# A minibinder against ribosomal protein bL9

## The starting design

The starting design is a helical minibinder of 74 residues that lays its first helix against large ribosomal subunit protein bL9 from a Clostridiales bacterium. Its third and fourth helices, and the loop between them, also meet the target.

Target sequence: MKVILLKDVKGTGKKGEVVNVADGYGSNYLIPNKLAKVANATNLNLATQEKASEQHKQELMLQAAKDLKEKINNLDVVLNIKCGENGKTFGSISNKEIAEKLSSMGYDIDKKKIEFNPVKSIGLFDVKVKLHPSVVATIKLEIKPL

Starting binder: SEEEKKKLVDAMMNALFGGKNGEEELLKVIKSPEARKLGLEHLEEPKEEMKFVKNPKSKELFDKNYDTVKKLLQ

Co-folded model of the target and the binder:
């Protein structure tokens, strides 16, 4: 019998795959346990539509990430850190402060997407922003004394 | 081969879950020592998974046929 897998099944196939299986395996295990469904014309059409919809969604997400990268890549960001008389800095700069500065500049970016180890020093830093698994922007951060 | 492994798994699972002529069809697939060894290796995973299966008929069929299928693979 022909079935559409609803989950990965080791030794049989991957989720969404159409496979031929013996009737006992399909009817008495795969289908009753919601590991597969019968591959009829209706279920095949639904599976094709779901795959196309998911692919389109992934393309839109990727394009949105690329568009945002074009806007923020090589963006110059300036932050201040309070320094004492002996040159000692007070506090630290983390992805939280970077996210807040970007928001004030009109870019709403989740701080969890900002890859930056907190620092307590002035200087120039490259900050990576993971907008998508395949799209990373680099921001030019300058930390100046207040 | 990957195709031969899929045929072996299918025949074994069919016999486990009460497929018509399941034992006879399994014997046709497990003629070599290599095939029987692979079947035995692949048998342990369904045994563990059956602890979490909610369908009572599937569990009953597995329990009924497990020892017979394991013996054929030995």
């Amino acid at each position: 019998m022909k079935v559409i897998l609803l989950k990965d099944v080791k030794g049989t196939g991957k989720k969404g795959e159409v496979v031929n299986v013996a009737d006992g395996y399909g009817s008495n295990y795969l289908i009753p346990n919601k590991l597969a469904k019968v591959a009829n014309a209706t279920n095949l059409n639904l599976a094709t539509q779901e795959k196309a919809s998911e692919q389109h969604k992934q393309e839109l997400m990727l394009q949105a990430a690329k568009d945002l990268k074009e806007k923020i890549n090589n963006l110059d960001v300036v932050l201040n850190i309070k320094c004492g008389e002996n040159g000692k800095t007070f506090g630290s700069i983390s992805n939280k402060e970077i996210a807040e500065k970007l928001s004030s500049m009109g870019y709403d970016i989740d701080k969890k997407k900002i890859e930056f180890n907190p620092v307590k020093s002035i200087g120039l830093f490259d900050v990576k922003v993971k907008l998508h698994p395949s799209v990373v922007a680099t921001i030019k951060l300058e930390i100046k004394p207040l | 081969s990957e195709e031969e492994k899929k045929k072996l798994v299918d025949a074994m699972m069919n016999a486990l879950f009460g497929g018509k002529n399941g034992e006879e069809e399994l014997l046709k697939v497990i003629k070599s020592p290599e095939a029987r060894k692979l079947g035995l290796e692949h048998l342990e995973e369904p045994k563990e998974e059956m602890k979490f299966v909610k369908n009572p008929k599937s569990k009953e069929l597995f329990d009924k046929n497990y020892d017979t299928v394991k013996k054929l693979l030995q």

All structures and effects on binding described here are a model's predictions, plausible but never measured.

On binder helix 1, Val9 rests on target Gly11, and Met13 lies against target Tyr25 and Tyr29. Binder Asp10 hydrogen-bonds to the target backbone at Ala22, and binder Asn14 does so at Gly24 and Tyr25. From helix 3, Glu45 forms a salt bridge with target Lys10, and Glu49 a hydrogen bond with target Tyr29. On helix 4, Ser58 and Leu61 meet target Asn28. Every replacement below is in the binder.

## Around target Asn28 and Tyr29

For valine 53 to isoleucine, predicted binding to the target is steady. This loop valine only grazes target Tyr29 and Asn33, whereas the longer isoleucine settles against Tyr29. The added contact brings no evident benefit, and valine stays.

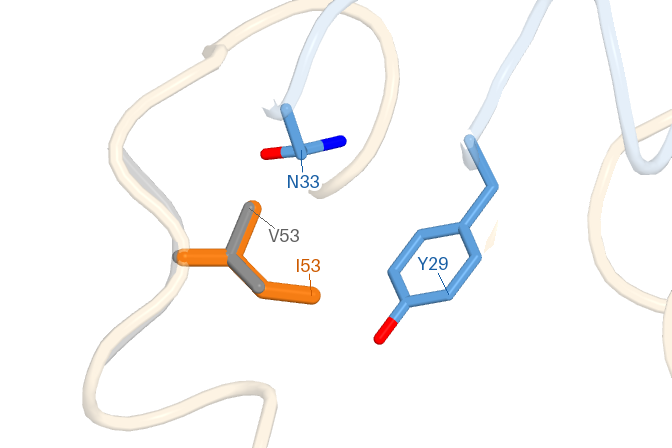
Valine 53 to isoleucine near target Tyr29 and Asn33, with the old side chain gray, the new one orange and target residues blue. The close-ups each come from a single predicted structure, whose polar contacts are dashed; the discussion ignores those that don't recur across predictions.

Judged against the best design so far, phenylalanine 17 to glutamine confers no real change in predicted binding. The phenylalanine, on helix 1, lies against target Tyr29 and hydrogen-bonds through its backbone to target Asn28. Glutamine keeps that bond and touches both residues, while binder Met50 gains contact with Tyr29. An aromatic ring thus seems dispensable here, though the replacement is not adopted.

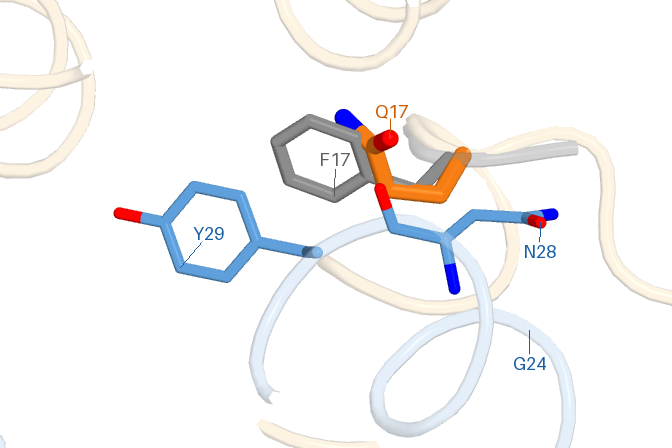
Phenylalanine 17 to glutamine, with target Gly24, Asn28 and Tyr29.

Aspartate 10 to tyrosine, phenylalanine 17 to isoleucine and glycine 18 to histidine: predicted binding deteriorates sharply. Originally Asp10 bonds to the backbone of target Ala22, Phe17 bonds to target Asn28, and Gly18, in the following loop, brushes Asn28. The mutant cannot be placed on the target with confidence, so its contacts are unknown and no single replacement can be blamed. It is discarded.

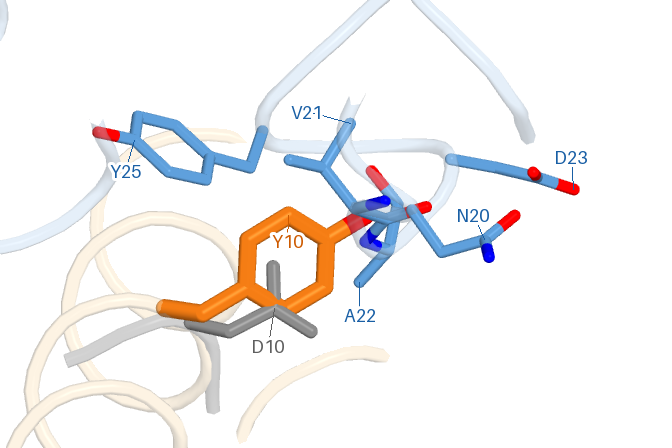
Aspartate 10 to tyrosine, with the mutant laid onto the earlier design's pose beside target Val21, Ala22 and Tyr25.

For phenylalanine 17 to tryptophan, predicted binding is far lower, and again the model finds no reliable placement. Since glutamine is tolerated, a reasonable inference is that the rigid double ring is too large for the space beside target Asn28 and Tyr29. Phenylalanine stays.

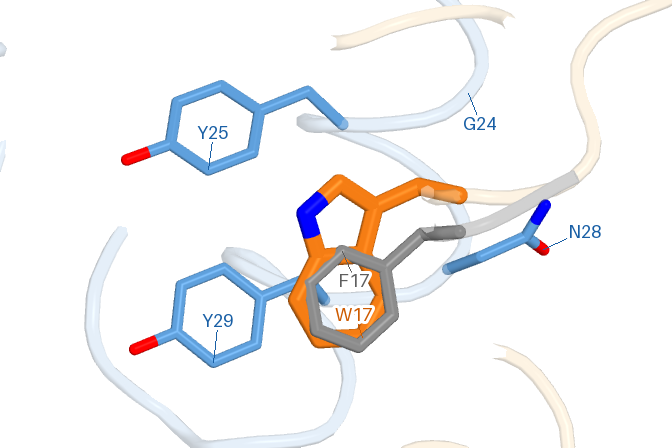
Phenylalanine 17 to tryptophan, with target Gly24, Tyr25, Asn28 and Tyr29.

Compared with the best design so far, lysine 54 to arginine leaves predicted binding much the same. Both side chains are positively charged, and from this loop position both make only glancing contact with target Asn33. Lysine is retained.

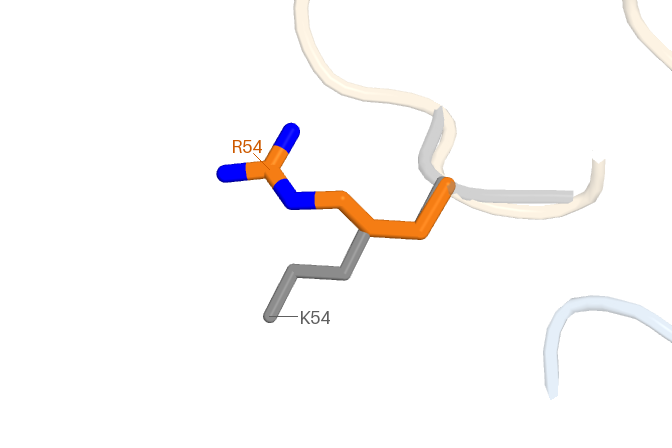
Lysine 54 to arginine, with no target residue close enough to be drawn.

Phenylalanine 17 to isoleucine, glutamate 45 to tyrosine and asparagine 55 to leucine: modelled binding falls steeply. Ile17 touches target Gly24, Asn28 and Tyr29 but lacks the backbone bond to Asn28. Tyr45 lies against target Lys10 without the charge needed for a salt bridge. In the loop, Leu55 adds target Asn33 to the old contact with Pro32. Binder Met50 reaches Tyr29, and binder Leu61 leaves Asn28. Trading polar bonds for nonpolar contact may be costly, but the effects cannot be separated, and none of these replacements is kept.

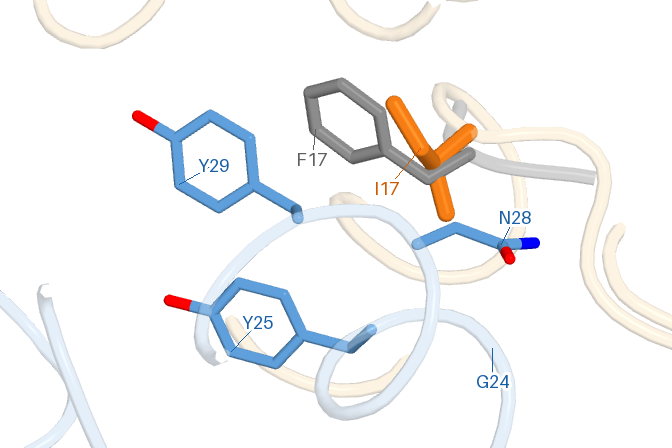
Phenylalanine 17 to isoleucine, with target Gly24, Tyr25, Asn28 and Tyr29.

## Helix 1 and the loop before helix 4

For lysine 6 to histidine, aspartate 10 to tyrosine and methionine 13 to glutamine, expected binding is much lower. His6 gives up the lysine's faint contact with target Gly11, Thr12 and Glu17. Tyr10 still covers target Val21 and Ala22 but loses the backbone bond, and Gln13 holds target Tyr25 but not Tyr29.

Although binder Phe17 gains contact with Tyr25, binder Val9 leaves Gly11, and the bonds from binder Asn14 to Tyr25 and binder Glu49 to Tyr29 vanish. Helix 1 appears to sit less well, and the mutant is dropped. Both mutants carrying Tyr10 fare badly, which makes it a suspect, though it is never tested alone.

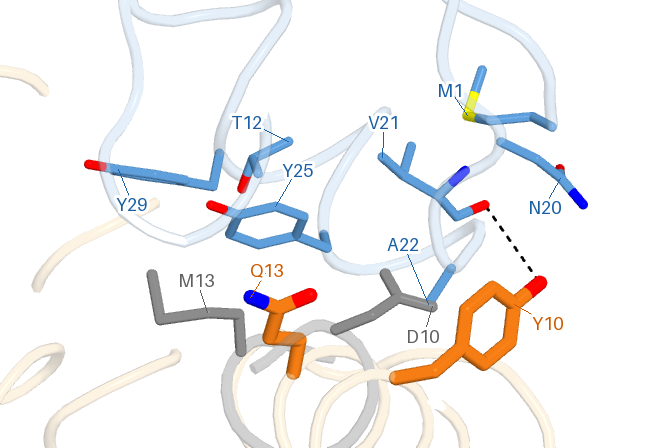
Aspartate 10 to tyrosine and methionine 13 to glutamine, with target Val21, Ala22, Tyr25 and Tyr29.

Judged against the best design so far, asparagine 55 to glutamine confers no clear change in predicted binding. Asparagine rests on target Pro32; the longer amide also bonds to that residue's backbone and touches target Asn33, while binder Met50 meets target Tyr29. The new bond may simply replace one to water. Asparagine stays.

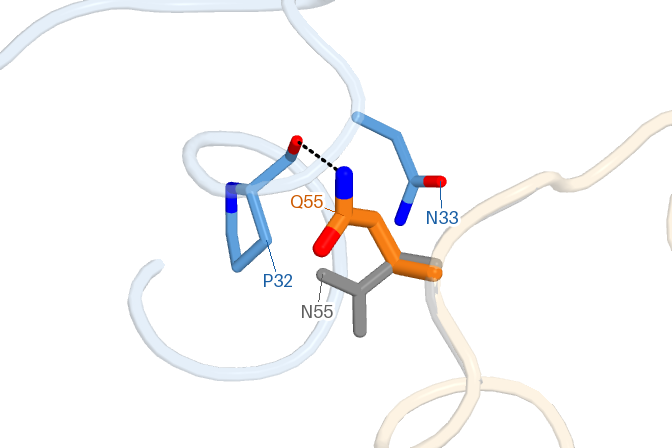
Asparagine 55 to glutamine, with target Pro32 and Asn33.

Asparagine 14 to glycine: predicted binding deteriorates. Asparagine lies on target Ala22 and bonds to the backbone of Gly24 and Tyr25, while glycine, having no side chain, scarcely reaches the target. Binder Phe17 gains contact with Tyr25, but binder Glu49 loses its bond to target Tyr29. The missing backbone bonds are a likely cause, and glycine may also loosen the helix. Asparagine is retained.

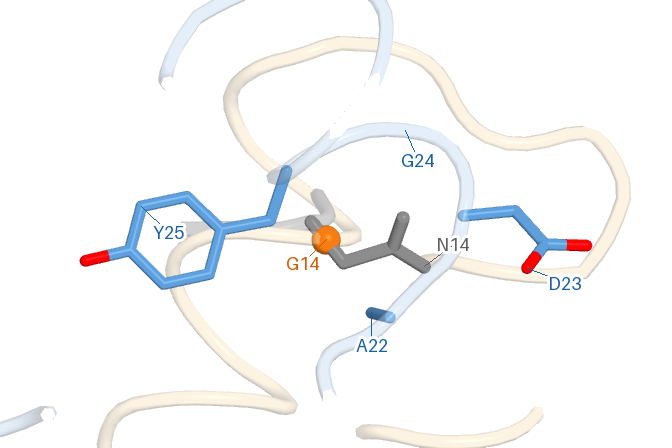
Asparagine 14 to glycine, with target Ala22, Asp23, Gly24 and Tyr25.

## Helices 1 and 3

For lysine 6 to arginine, glycine 39 to leucine and glutamate 49 to asparagine, predicted binding is higher. Where lysine barely reaches the target, Arg6 lies against Thr12 and forms a salt bridge with Glu17, a pairing that suits its broad, positively charged tip. Position 39 makes no lasting contact before or after, although leucine generally favors a helix more than glycine does. The shorter Asn49 loses the bond to target Tyr29.

Elsewhere, binder Met50 meets Tyr29 and binder Glu45 loses its bridge to target Lys10. Arginine offers the most visible explanation, but its share is not isolated. All three replacements are carried forward in the new best design so far.

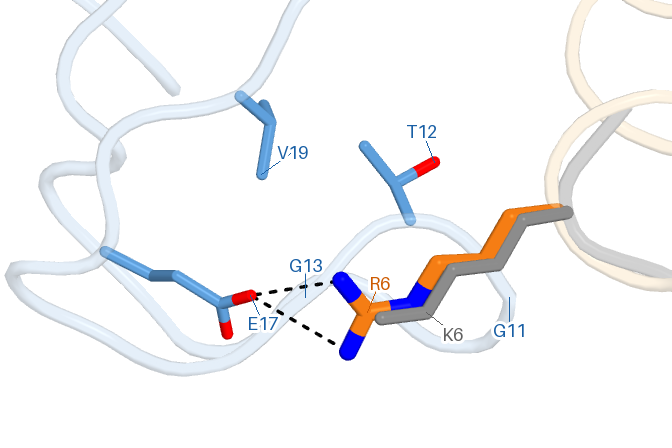
Lysine 6 to arginine, with target Gly11, Thr12, Gly13, Glu17 and Val19.

Judged against that design, proline 46 to glutamine confers improved predicted binding. The proline, in helix 3, has no stable contact with the target, whereas glutamine hydrogen-bonds to target Tyr29. Binder Glu45 exchanges its packing against target Lys10 for a restored salt bridge, and binder Met50 leaves Tyr29. The gain plausibly comes from giving the tyrosine a polar partner again, and perhaps from relieving the helix of a proline. This mutant becomes the best design so far.

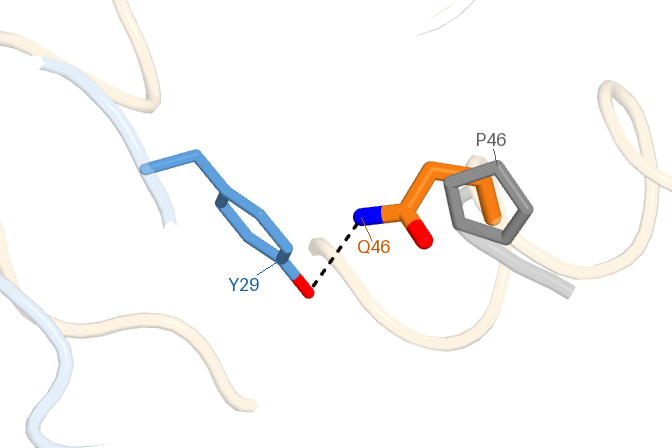
Proline 46 to glutamine, with target Tyr29.

## The loop at position 53 and the surrounding helices

Glutamate 2 to aspartate, valine 53 to isoleucine and proline 56 to lysine: predicted binding holds steady versus the best design so far. Position 2 on helix 1 and position 56 on helix 4 have no lasting target contact with either side chain. Ile53 turns valine's light touch on target Tyr29 and Asn33 into packing, without apparent reward. None is adopted.

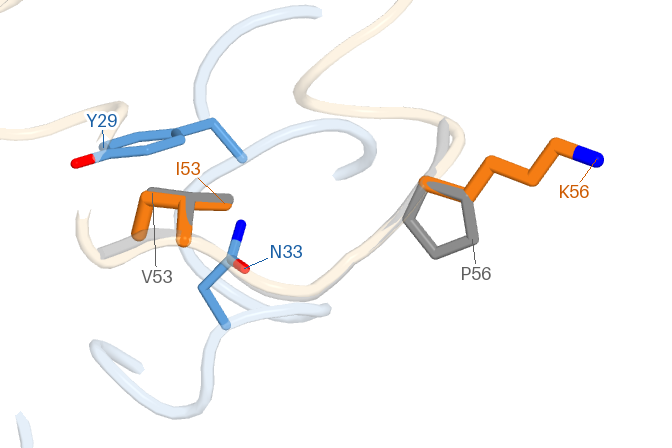
Valine 53 to isoleucine and proline 56 to lysine, with target Tyr29 and Asn33.

For valine 53 to isoleucine alone, now in the design carrying Gln46, expected binding is about level. Isoleucine again lies against target Tyr29 and Asn33, which suggests that its neighbors in the previous mutant were not hiding a benefit. Valine stays.

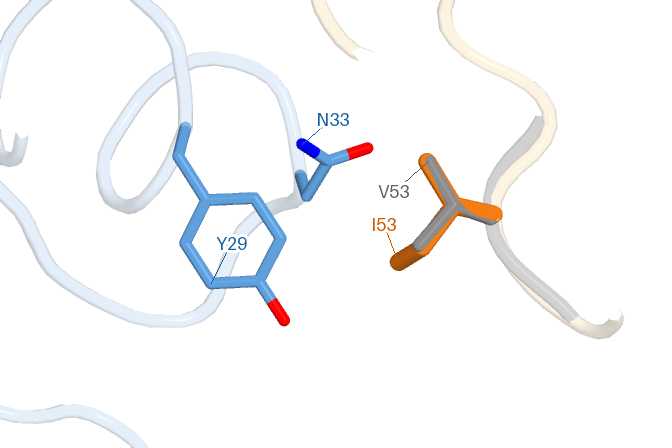
Valine 53 to isoleucine, with target Tyr29 and Asn33.

Compared with the best design so far, valine 9 to tyrosine, glutamate 45 to glutamine and asparagine 55 to histidine together diminish predicted binding. Tyr9 rests on target Gly11 as valine does, and His55 sits on target Pro32, which Asn55 now only brushes. Uncharged Gln45 loses hold of target Lys10. Binder Arg6 also loses its packing and a backbone hydrogen bond at target Thr12, possibly disturbed by the bulky tyrosine nearby on the helix. Either loss could matter, and the mutant is set aside.

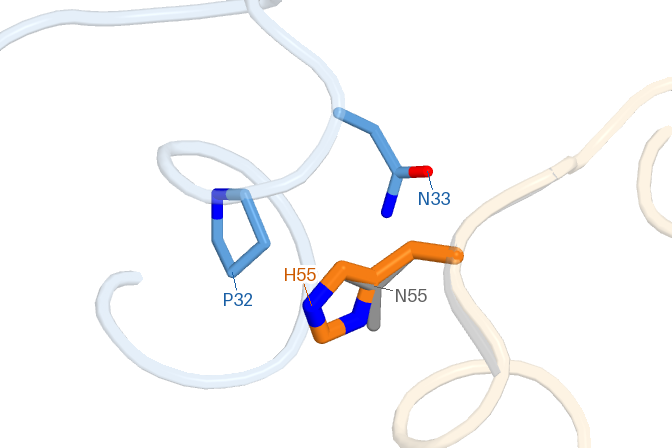
Asparagine 55 to histidine, with target Pro32 and Asn33.

Lysine 37 to alanine, glutamate 41 to lysine and valine 53 to isoleucine: modelled binding is essentially unchanged. The charge changes on helix 3 fall at positions without sustained target contact, and Ile53 repeats its packing against target Tyr29 and Asn33. These replacements are not carried forward.

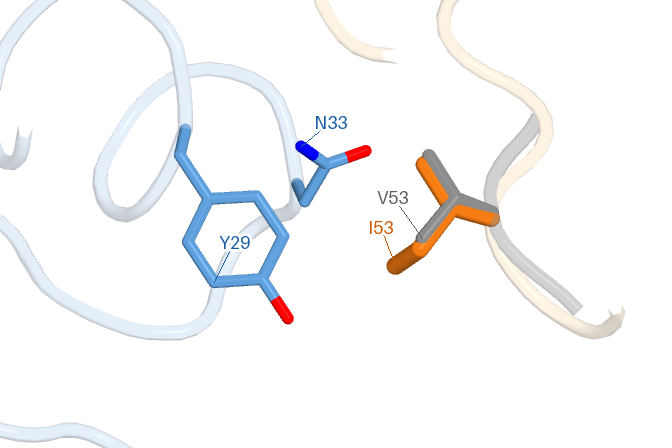
Valine 53 to isoleucine beside target Tyr29 and Asn33.

For lysine 7 to arginine, predicted binding is steady. Although it adjoins binder Arg6, position 7 makes no stable contact with the target as either residue, so the same exchange finds no partner here. Lysine stays.

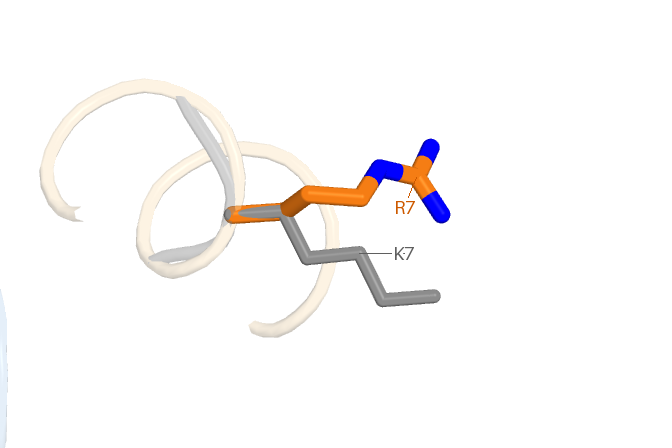
Lysine 7 to arginine, with no target residue near enough to be drawn.

## What the target wants

The best design overall differs from the start by Arg6, Leu39, Gln46 and Asn49. It is predicted to bind better than the start, with a confidently modelled interface.

Final binder: SEEEKRKLVDAMMNALFGGKNGEEELLKVIKSPEARKLLLEHLEEQKENMKFVKNPKSKELFDKNYDTVKKLLQ

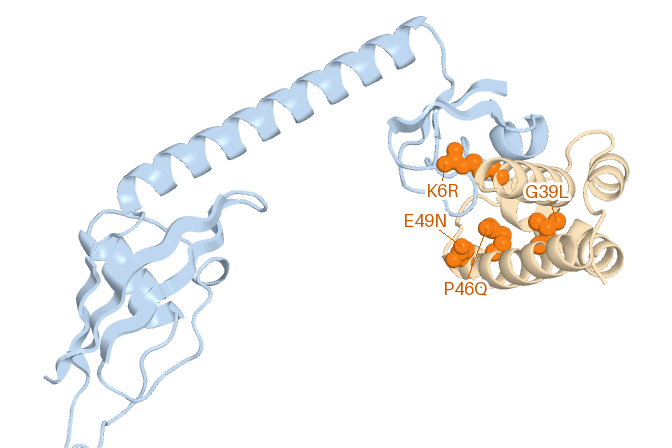
The whole final complex, with the target pale blue, the binder pale orange and side chains that differ from the start as orange spheres.

The predictions favor a first helix that meets the target backbone with compact polar side chains: Asp10 at target Ala22 and, on more direct evidence, Asn14 at target Gly24 and Tyr25. Around them, binder Val9 covers target Gly11, and binder Met13 lies against target Tyr25 and Tyr29. Position 17 accepts phenylalanine or glutamine, both of which preserve the backbone bond to target Asn28.

The favored design also pairs charges, binder Arg6 with target Glu17 and binder Glu45 with target Lys10, though neither is tested alone. Glutamine at binder position 46 gives target Tyr29 a hydrogen-bond partner. On helix 4, Lys57, Ser58 and Leu61 gather around target Asn28, with Ser58 also bonding to Asn33, but these positions are never varied.

The predictions argue against tryptophan at binder position 17 and glycine at 14. Tyrosine at 10, isoleucine at 17 and loss of the charge at 45 deserve caution, as they appear only in combined mutants with poorer predicted binding. Modest changes in the loop from 53 to 55, or at the positions tested in designs with steady predicted binding (2, 7, 37, 41 and 56), offer no evident gain.